Target, a DNA-binding MarR family transcriptional regulator from Salinicoccus: MDNSNLDDRLCFNLYNIQRRVNRFYSDHVLHDTDLTYTQYLVLTLLWQHEKLNLKSVAELLQLDNATVSPLVKRIESAGYVKREKDIYDQRHVYITATEAGKELEEKIGRRHTLFIDNLSLEADEIQGLLDTLKQIDSNLNKLKTTQH

Starting antibody Fv: VH: QVQLVQSGAEVKKPGSSVKVSCKASGGIVFSKRISWVRQAPGQGLEWMGWIRAKRGEKNYAQKFQGRVIITADESSNTAYMELNSLKSEDTAVYYCAKGVNVLVYSKGRLLLIQSDIWGQGTMVTVSS VL: DIVLTQTPLSLPVSLGDQASISCRSSQSIEHSYGNTYLHWYLQKPGQSPKLLIYKVSIPLSGVPDRFSGSGSGTDFTLKISRVEAEDLGVYFCSQRAKGFTRTFGAGTKLELK

Computed backbone of the complex, before any changes:
């Protein structure tokens, strides 16, 4: 591996691919919604967990609350989620998908399937890539811990 | 939706060769693997090899190395499996197959899973 | 290479019986992070094999809930809680632990007594 060549550098490949995947989602997966990629990730969590507070969304996405709150507001304005205050303590806000947000799951799921098909990767190749990415993430977390 | 349609049944003499075709319809298939699997009468399934023509990749099972040739013609959207030096033990149904991604509801969640589609099979009989 | 051993090779049943089919691999087929690519197929007479259970326990769409898969490591089981006539045929386990090669069990024929 020639580290003087950008095409061989791990960091450049991760950066470039992430940017291009974001563009593909914008143009071909989310184009008839009012969603950005990050807003779509929030909605994905609500399909998985049914009901979450803002803190839980931030933790699951590894974002701070100040970043997540505007994302949720925009998705709510688009009609895909709703925020509800606890009737006994209005400081507790819960987020759920609306019927329109739930209906998006299957449409976006079909488009996600087409995206994966167009990558022309076999299931074992995708799994191997995911395993390597999880190892990289784990090692990066260890570096944060050891630099105190 | 992709379908795989195979050539018709063949009767061959020992020592000859057979070439089975697998034509895809409803989509382009050669960016992924097309696999060949056979099943002798009353027996299990035996993987023979695969081709991924867009990447110039092939793989053959060790048992068939030297006797099997798997090819593709992208212009006709057709894969081929040729088996040489036929013996009576090569009498079998020969299948082509391809992986596909599908959505499945499981435990209240929508999952993307890896399924497959199979051709209808081609009976090859080797007899004297 | 990995060998899949199915037992029994023939399973005579009466309709309404519970059926249990075992698949044992010669070595662990667990992928990193716990993924196990052990699948179950059903082949009805005159038909090509059809995928029934994905990754040990995930049934495909349209598979009746009387089918369940379980297991880990090297030992895997397919159960049918109440056998119906449409369930008759040959069941195969299959694995793809690493790379692009597949292996199949020899099959279990589910047939009427």
């Amino acid at each position: 591996m020639d580290n003087s060549n950008l095409d061989d550098r791990l960091c450049f490949n991760l950066y470039n691919i992430q940017r291009r995947v974001n563009r593909f989602y914008s143009d071909h997966v989310l184009h008839d919604t009012d969603l950005t990629y990050t807003q779509y990730l929030v909605l994905t969590l609500l399909w998985q967990h049914e009901k979450l507070n803002l803190k839980s969304v931030a933790e699951l996405l590894q974002l701070d609350n100040a970043t997540v709150s505007p994302l949720v507001k925009r998705i709510e304005s688009a009609g895909y989620v709703k925020r509800e205050k606890d009737i006994y303590d209005q400081r507790h806000v819960y987020i759920t998908a609306t019927e329109a947000g739930k209906e998006l799951e299957e449409k976006i799921g079909r488009r996600h399937t087409l995206f994966i098909d167009n990558l022309s990767l076999e299931a074992d190749e995708i799994q191997g890539l995911l395993d390597t990415l999880k190892q990289i993430d784990s090692n990066l977390n260890k570096l944060k811990t050891t630099q105190h | 939706q992709v379908q795989l349609v195979q050539s018709g049944a063949e009767v061959k003499k020992p020592g000859s060769s057979v070439k089975v075709s697998c034509k895809a319809s409803g989509g382009i298939v050669f960016s992924k693997r097309i696999s060949w699997v056979r099943q002798a009468p009353g027996q299990g399934l035996e993987w023979m090899g695969w081709i991924r023509a867009k990447r110039g990749e092939k793989n053959y099972a060790q048992k068939f190395q030297g006797r099997v040739i798997i090819t593709a013609d992208e212009s006709s959207n057709t894969a081929y499996m040729e088996l040489n030096s036929l013996k009576s033990e090569d009498t079998a149904v020969y299948y082509c197959a391809k992986g596909v991604n599908v959505l499945v509801y499981s435990k209240g969640r929508l999952l993307l899973i890896q399924s497959d589609i199979w051709g209808q099979g081609t009976m090859v009989t080797v007899s004297s | 290479d990995i060998v899949l051993t199915q037992t029994p090779l023939s399973l005579p049943v009466s309709l309404g019986d519970q059926a249990s089919i075992s698949c044992r691999s010669s070595q662990s087929i667990e992928h990193s992070y716990g993924n196990t690519y052990l699948h179950w197929y059903l082949q009805k007479p005159g038909q090509s094999p059809k995928l029934l259970i994905y990754k040990v326990s995930i049934p495909l769409s349209g598979v009746p809930d009387r089918f369940s898969g379980s297991g880990s490591g090297t030992d895997f089981t397919l159960k049918i809680s109440r056998v119906e006539a449409e369930d008759l045929g040959v069941y195969f386990c299959s694995q793809r632990a690493k790379g692009f090669t597949r292996t199949f069990g020899a099959g279990t024929k589910l047939e009427l007594k």

Binder residues carry the prefix H: (heavy chain) or L: (light chain), and target residues have none. Numbering is sequential along each chain.

The site is largely helical and rich in acidic residues. CDR-H3 lies along the stretch from E105 to D117, CDR-H1 and CDR-H2 meet the S120–E122 loop and the adjoining D124 and E125, and CDR-L1 covers Q127, D131 and K134. All structures and outcomes here are computational predictions, and binding has not been measured.

## Round 1: H:R109N

H:R109N ranks lower than the starting design, which remains the baseline. Arginine and asparagine at this CDR-H3 position both only graze Q48, so the contacts do not explain the drop.

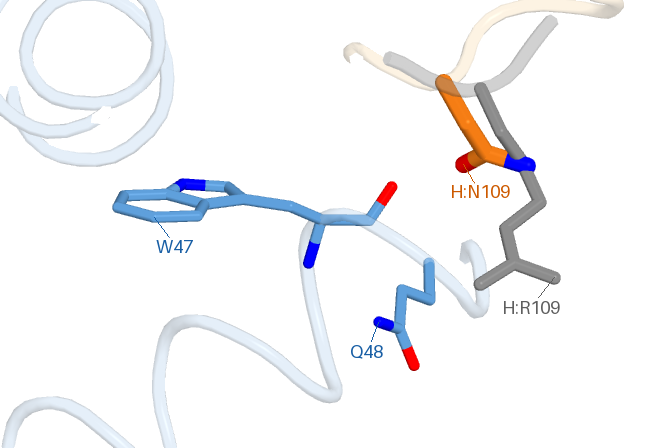
H:R109N near W47 and Q48, with the old side chain in gray, the new one in orange and target residues in blue. Only one of the repeated predictions is pictured each time, with dashes for its possible hydrogen bonds; only those that persist from model to model count as bonds in the text.

## Round 2: H:R33S

H:R33S is expected to reduce affinity sharply and is not kept. In CDR-H1, the arginine lies against E122, makes a backbone hydrogen bond to it, and forms salt bridges with D124 and E125. With serine, the binder cannot be placed reliably. So small a side chain may leave too little surface against E122.

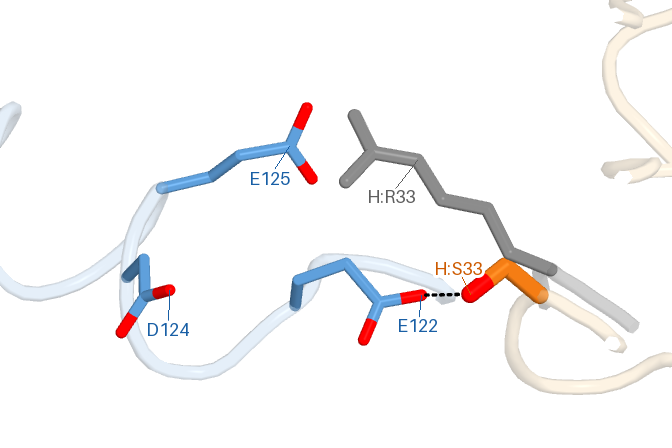
H:R33S with target residues E122, D124 and E125.

## Round 3: H:L112T/L:F100G

H:L112T/L:F100G comes out ahead in the prediction and becomes the baseline. In CDR-H3, leucine rests on T113 and I116, whereas threonine gives up I116 but both packs against T113 and hydrogen-bonds to it. In CDR-L3, a phenylalanine that hardly reaches D124 gives way to a glycine whose backbone bonds to it. H:K32 also gains contact with S120. Either new hydrogen bond could help, and the two replacements cannot be credited separately.

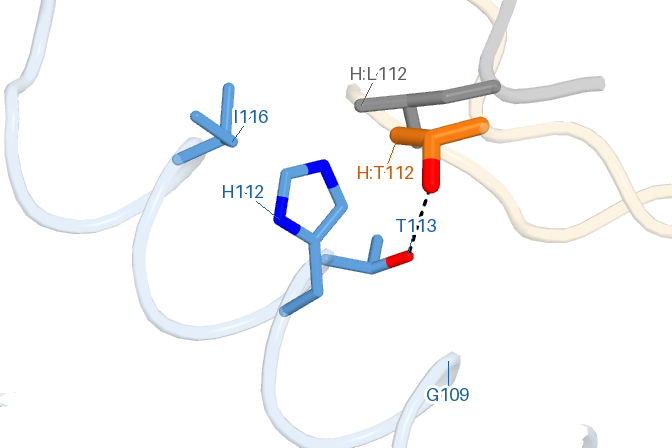
H:L112T among target residues G109, H112, T113 and I116.

## Round 4: H:K32L/L:G100I

H:K32L/L:G100I ranks about level with the baseline and is not carried forward. The CDR-H1 leucine keeps the lysine's contacts with S120 and E122 and adds L121, while the CDR-L3 isoleucine loses the backbone bond to D124. Elsewhere, H:R109 settles against Q48, but the H:R33 salt bridge to E125 and the L:G99 bond to D124 disappear. Gains and losses may roughly cancel.

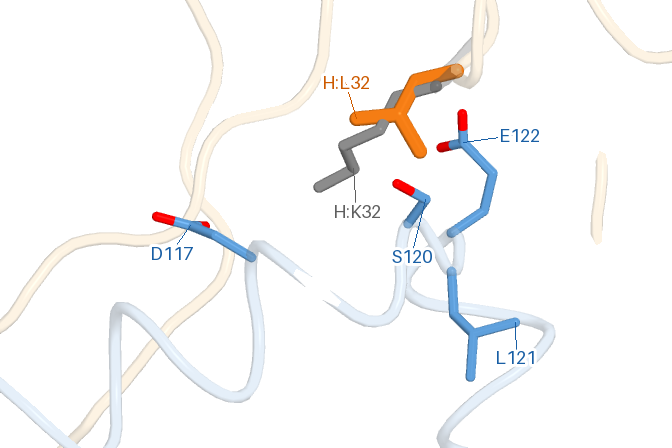
H:K32L beside D117, S120, L121 and E122.

## Round 5: H:R33I

H:R33I is expected to enhance affinity and joins the baseline. Isoleucine keeps the packing against E122 without the salt bridges to D124 and E125. H:T112 gains contact with I116 and H:Q114 with E122, and H:E57 no longer sits near the like charge of E125, although H:N101 loses a hydrogen bond to D117. Taken with the serine result, this suggests that H:33 needs nonpolar bulk more than positive charge, despite its acidic surroundings.

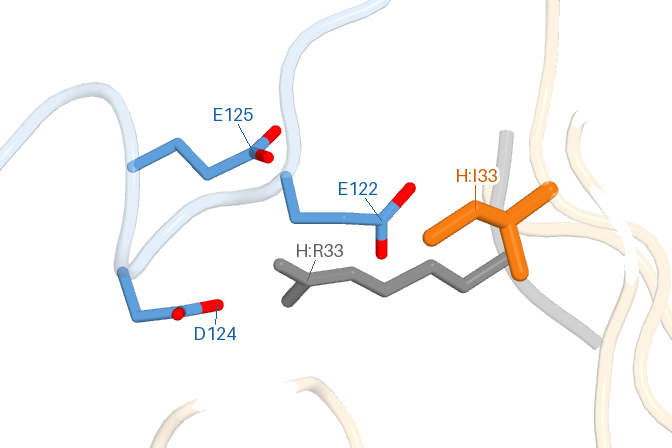
H:R33I with E122, D124 and E125.

## Round 6: H:S31G/H:V100P

H:S31G/H:V100P falls far behind in the prediction and is set aside. Glycine in CDR-H1 still bonds to S120, now through its backbone, and the slight contact at H:100 moves from D117 to A123. The binder shifts, gaining some hydrogen bonds but taking H:N101 off D117 and H:L103 off G109. Both replacements alter backbone flexibility, so either could unseat CDR-H3.

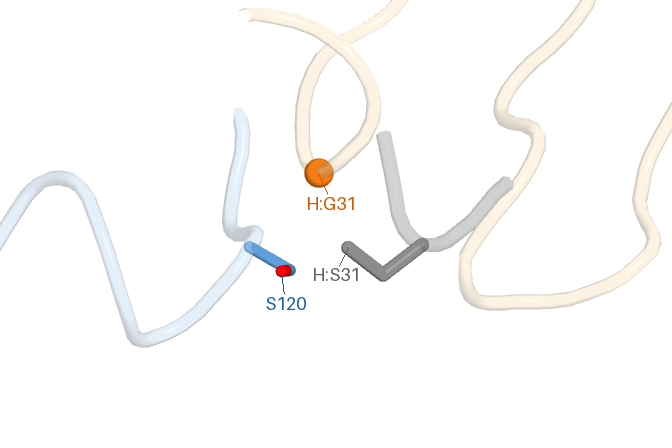
H:S31G next to S120.

## Round 7: H:Q114P

With H:Q114P, the design is expected to be a much weaker binder, and the baseline stands. This CDR-H3 glutamine lies against E122 and A123, hydrogen-bonding to the former and to the backbone of the latter. The proline variant has no dependable binding geometry. Proline cannot donate hydrogen bonds and may also distort the loop.

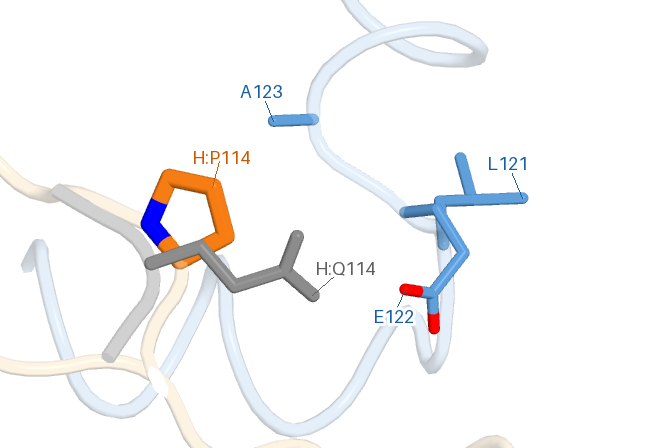
H:Q114P laid onto the baseline pose, with L121, E122 and A123.

## Round 8: H:R109K/H:T112S

The pair H:R109K/H:T112S ranks far lower and is dropped. Lysine still contacts Q48 but lacks the arginine's hydrogen bond to its backbone. Serine keeps the bond to T113 but, without threonine's methyl group, loses the packing against T113 and I116. Each conservative replacement thus removes a CDR-H3 interaction, and their shares of the loss are unresolved.

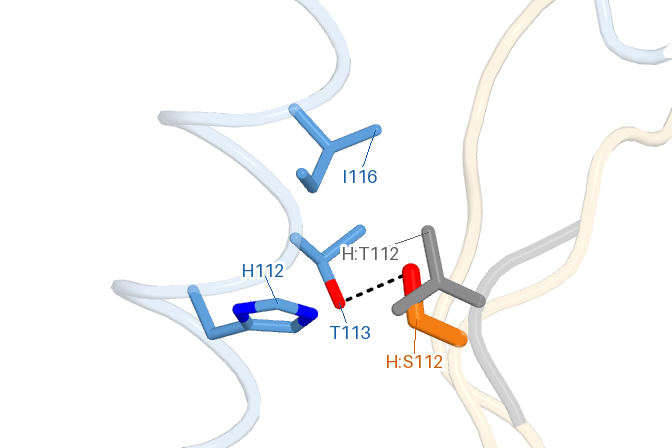
H:T112S with target residues H112, T113 and I116.

## Round 9: H:L110Y/L:Y54N

A large loss of affinity is expected from H:L110Y/L:Y54N, which is not adopted. In the baseline, the CDR-H3 leucine rests on E105 and E106, and the framework tyrosine only brushes A123. The variant's placement is too uncertain to show whether the added tyrosine fits poorly or the removed one provided structural support.

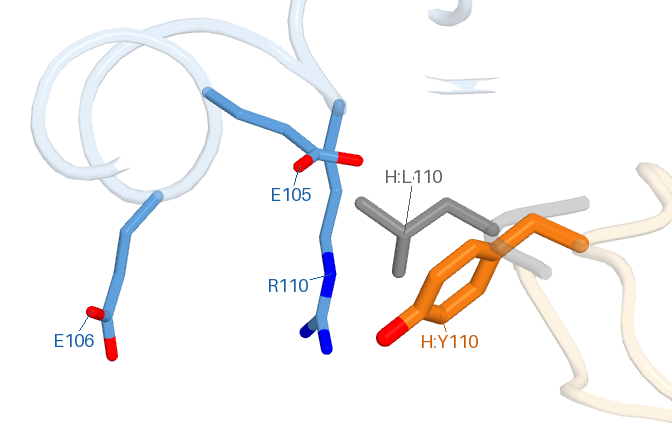
H:L110Y near E105, E106 and R110.

## Round 10: H:T112A/L:Y37N

H:T112A/L:Y37N comes out far behind in the prediction, leaving the baseline unchanged. Alanine has no hydroxyl to bond with T113, which it now scarcely reaches, and it loses I116. In CDR-L1, asparagine makes no lasting contact where tyrosine lay against A123 and D124. A new salt bridge from H:K32 to E122 apparently fails to compensate for the two smaller side chains.

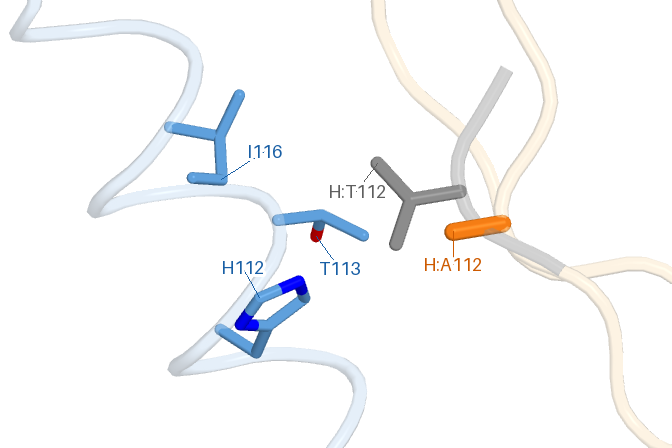
H:T112A with target residues H112, T113 and I116.

## Round 11: H:S31R/L:Y33F

H:S31R/L:Y33F is expected to be a far weaker binder and is discarded. The baseline serine hydrogen-bonds to S120, and the CDR-L1 tyrosine lies across D131 and K134. No reliable arrangement emerges for the variant. Arginine may crowd the target loop, or phenylalanine may suit the charged patch less well for lack of a hydroxyl.

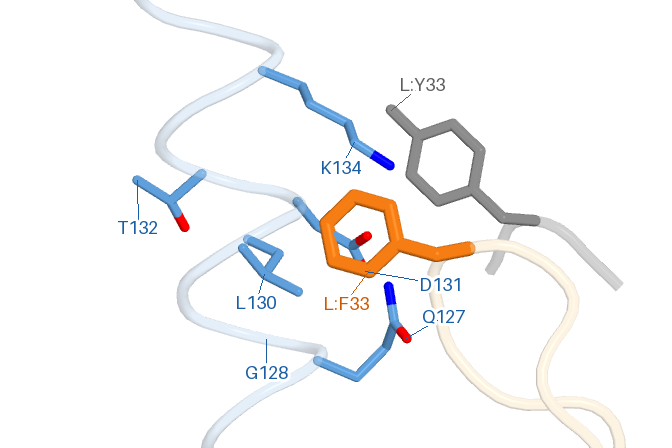
L:Y33F laid onto the baseline pose, with nearby residues including Q127, D131 and K134.

## Round 12: L:G99S

L:G99S leaves the ranking essentially unchanged, and glycine is retained. This CDR-L3 glycine makes only marginal contact with D124, and serine has no consistent partner, so there appears to be little to lose in this baseline.

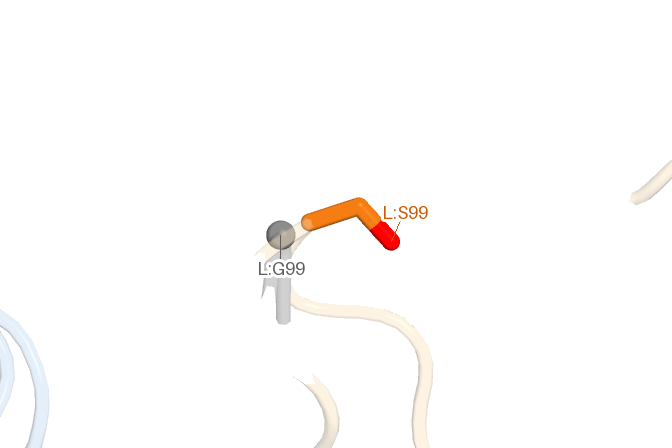
L:G99S, with no target residue close enough to be drawn.

## Round 13: L:S32Y/L:Y54G

L:S32Y/L:Y54G ranks much lower and is not kept. The original residues only skim D131 and A123, respectively, yet the variant cannot be positioned with confidence. Such light contacts do not explain the result. Crowding in CDR-L1 or a gap left in the framework could contribute.

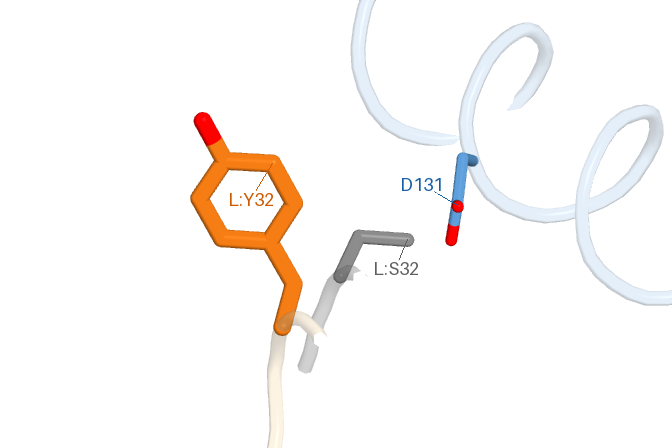
L:S32Y laid onto the baseline pose, beside D131.

## Round 14: H:L110F/L:Y37E

H:L110F/L:Y37E is expected to be a stronger binder and becomes the baseline. Phenylalanine keeps the packing against E105 and E106 and adds a backbone hydrogen bond to E105. Glutamate retains only a trace of the tyrosine's contact with A123 and none with D124. Elsewhere, H:R55 gains a salt bridge with E125 and L:G99 a backbone bond to D124, while H:S31 and H:Q114 lose hydrogen bonds and H:T112 leaves I116. The benefit may lie in this wider adjustment and cannot be assigned to either replacement alone.

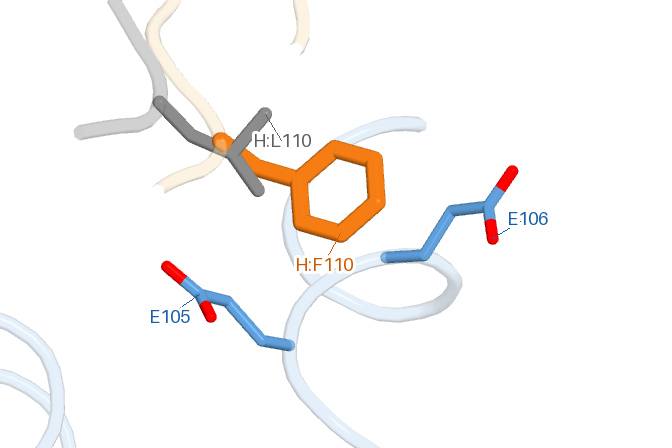
H:L110F with E105 and E106.

## Round 15: H:V102L/L:G99R

The prediction puts H:V102L/L:G99R far behind, and the baseline holds. The CDR-H3 valine's faint contact with T113 is lost, as is the backbone bond that L:G99 now makes to D124. Neither new residue engages the target consistently. Arginine forms no salt bridge despite the acidic site, and the larger side chains may be hard to accommodate.

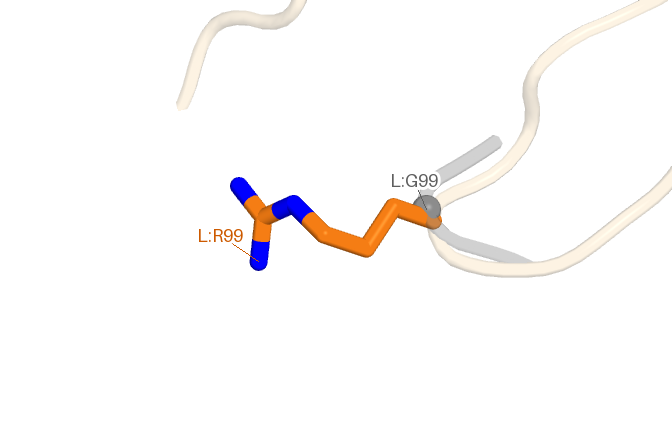
L:G99R, with the baseline binder laid onto the new pose and no target residue near enough to draw.

## Round 16: H:K32L/H:F110L

H:K32L/H:F110L is expected to reduce affinity greatly and is set aside. In this baseline, H:K32 lies against D117 and S120 and forms a salt bridge with D117, while H:F110 holds E105 and E106. The variant has no well-defined placement. Both leucines were tolerated in earlier backgrounds, so the cost probably depends on context, perhaps on the salt bridge that lysine has since acquired.

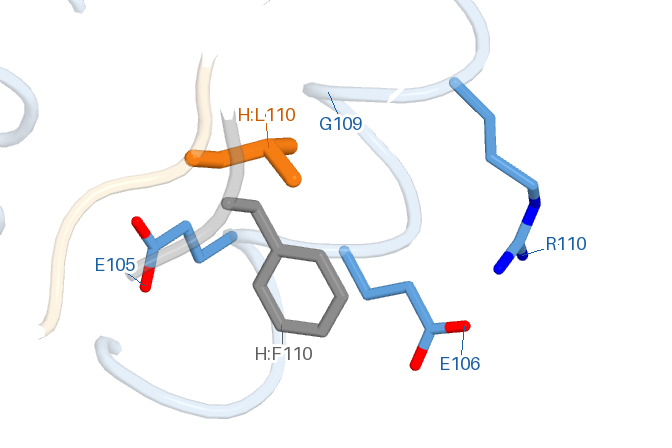
H:F110L laid onto the baseline pose, with E105, E106, G109 and R110.

## Round 17: L:Y33E

L:Y33E ranks far lower, so the tyrosine stays. It rests against K134 in the baseline, and with glutamate the predicted complex becomes uncertain. Although glutamate could in principle pair with lysine, it removes the aromatic surface and brings negative charge near D131, either of which may account for the loss.

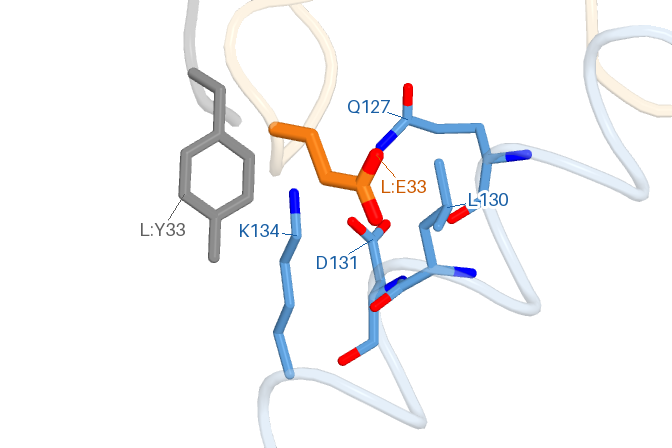
L:Y33E laid onto the baseline pose, with Q127, L130, D131 and K134.

## Final design and target preferences

The best design is that of round 14, which carries H:R33I/H:L110F/H:L112T/L:Y37E/L:F100G and ranks far higher than the start, with a confidently predicted interface.

Final sequence: VH: QVQLVQSGAEVKKPGSSVKVSCKASGGIVFSKIISWVRQAPGQGLEWMGWIRAKRGEKNYAQKFQGRVIITADESSNTAYMELNSLKSEDTAVYYCAKGVNVLVYSKGRFLTIQSDIWGQGTMVTVSS VL: DIVLTQTPLSLPVSLGDQASISCRSSQSIEHSYGNTELHWYLQKPGQSPKLLIYKVSIPLSGVPDRFSGSGSGTDFTLKISRVEAEDLGVYFCSQRAKGGTRTFGAGTKLELK

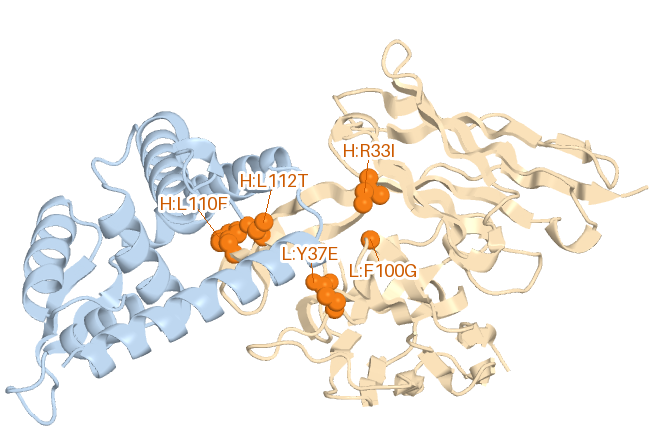
The final complex, with the target in pale blue, the binder in pale orange and side chains that differ from the start as orange spheres.

Along the E105–D117 helix, the predictions favor a CDR-H3 that combines packing with hydrogen bonds: H:F110 on E105 and E106, H:L103 on G109 and R110, H:N101 on D117, and H:T112, with both hydroxyl and methyl, on T113. The preferences at H:110 and H:112 rest on paired replacements. Single replacements support arginine at H:109, glutamine at H:114, nonpolar bulk at H:33 against E122, and tyrosine at L:33 against K134.

In the best model, positive charges have specific partners, H:K32 with D117 and H:R52 and H:R55 with E125. Polar CDR-L1 residues bond to Q127 and D131, and glycine at L:99 offers its backbone to D124.

The predictions disfavor serine at H:33, proline at H:114 and glutamate at L:33. Paired replacements also caution against shrinking H:T112, removing the framework tyrosine L:Y54, or adding arginine at H:31 or L:99 merely because the site is acidic.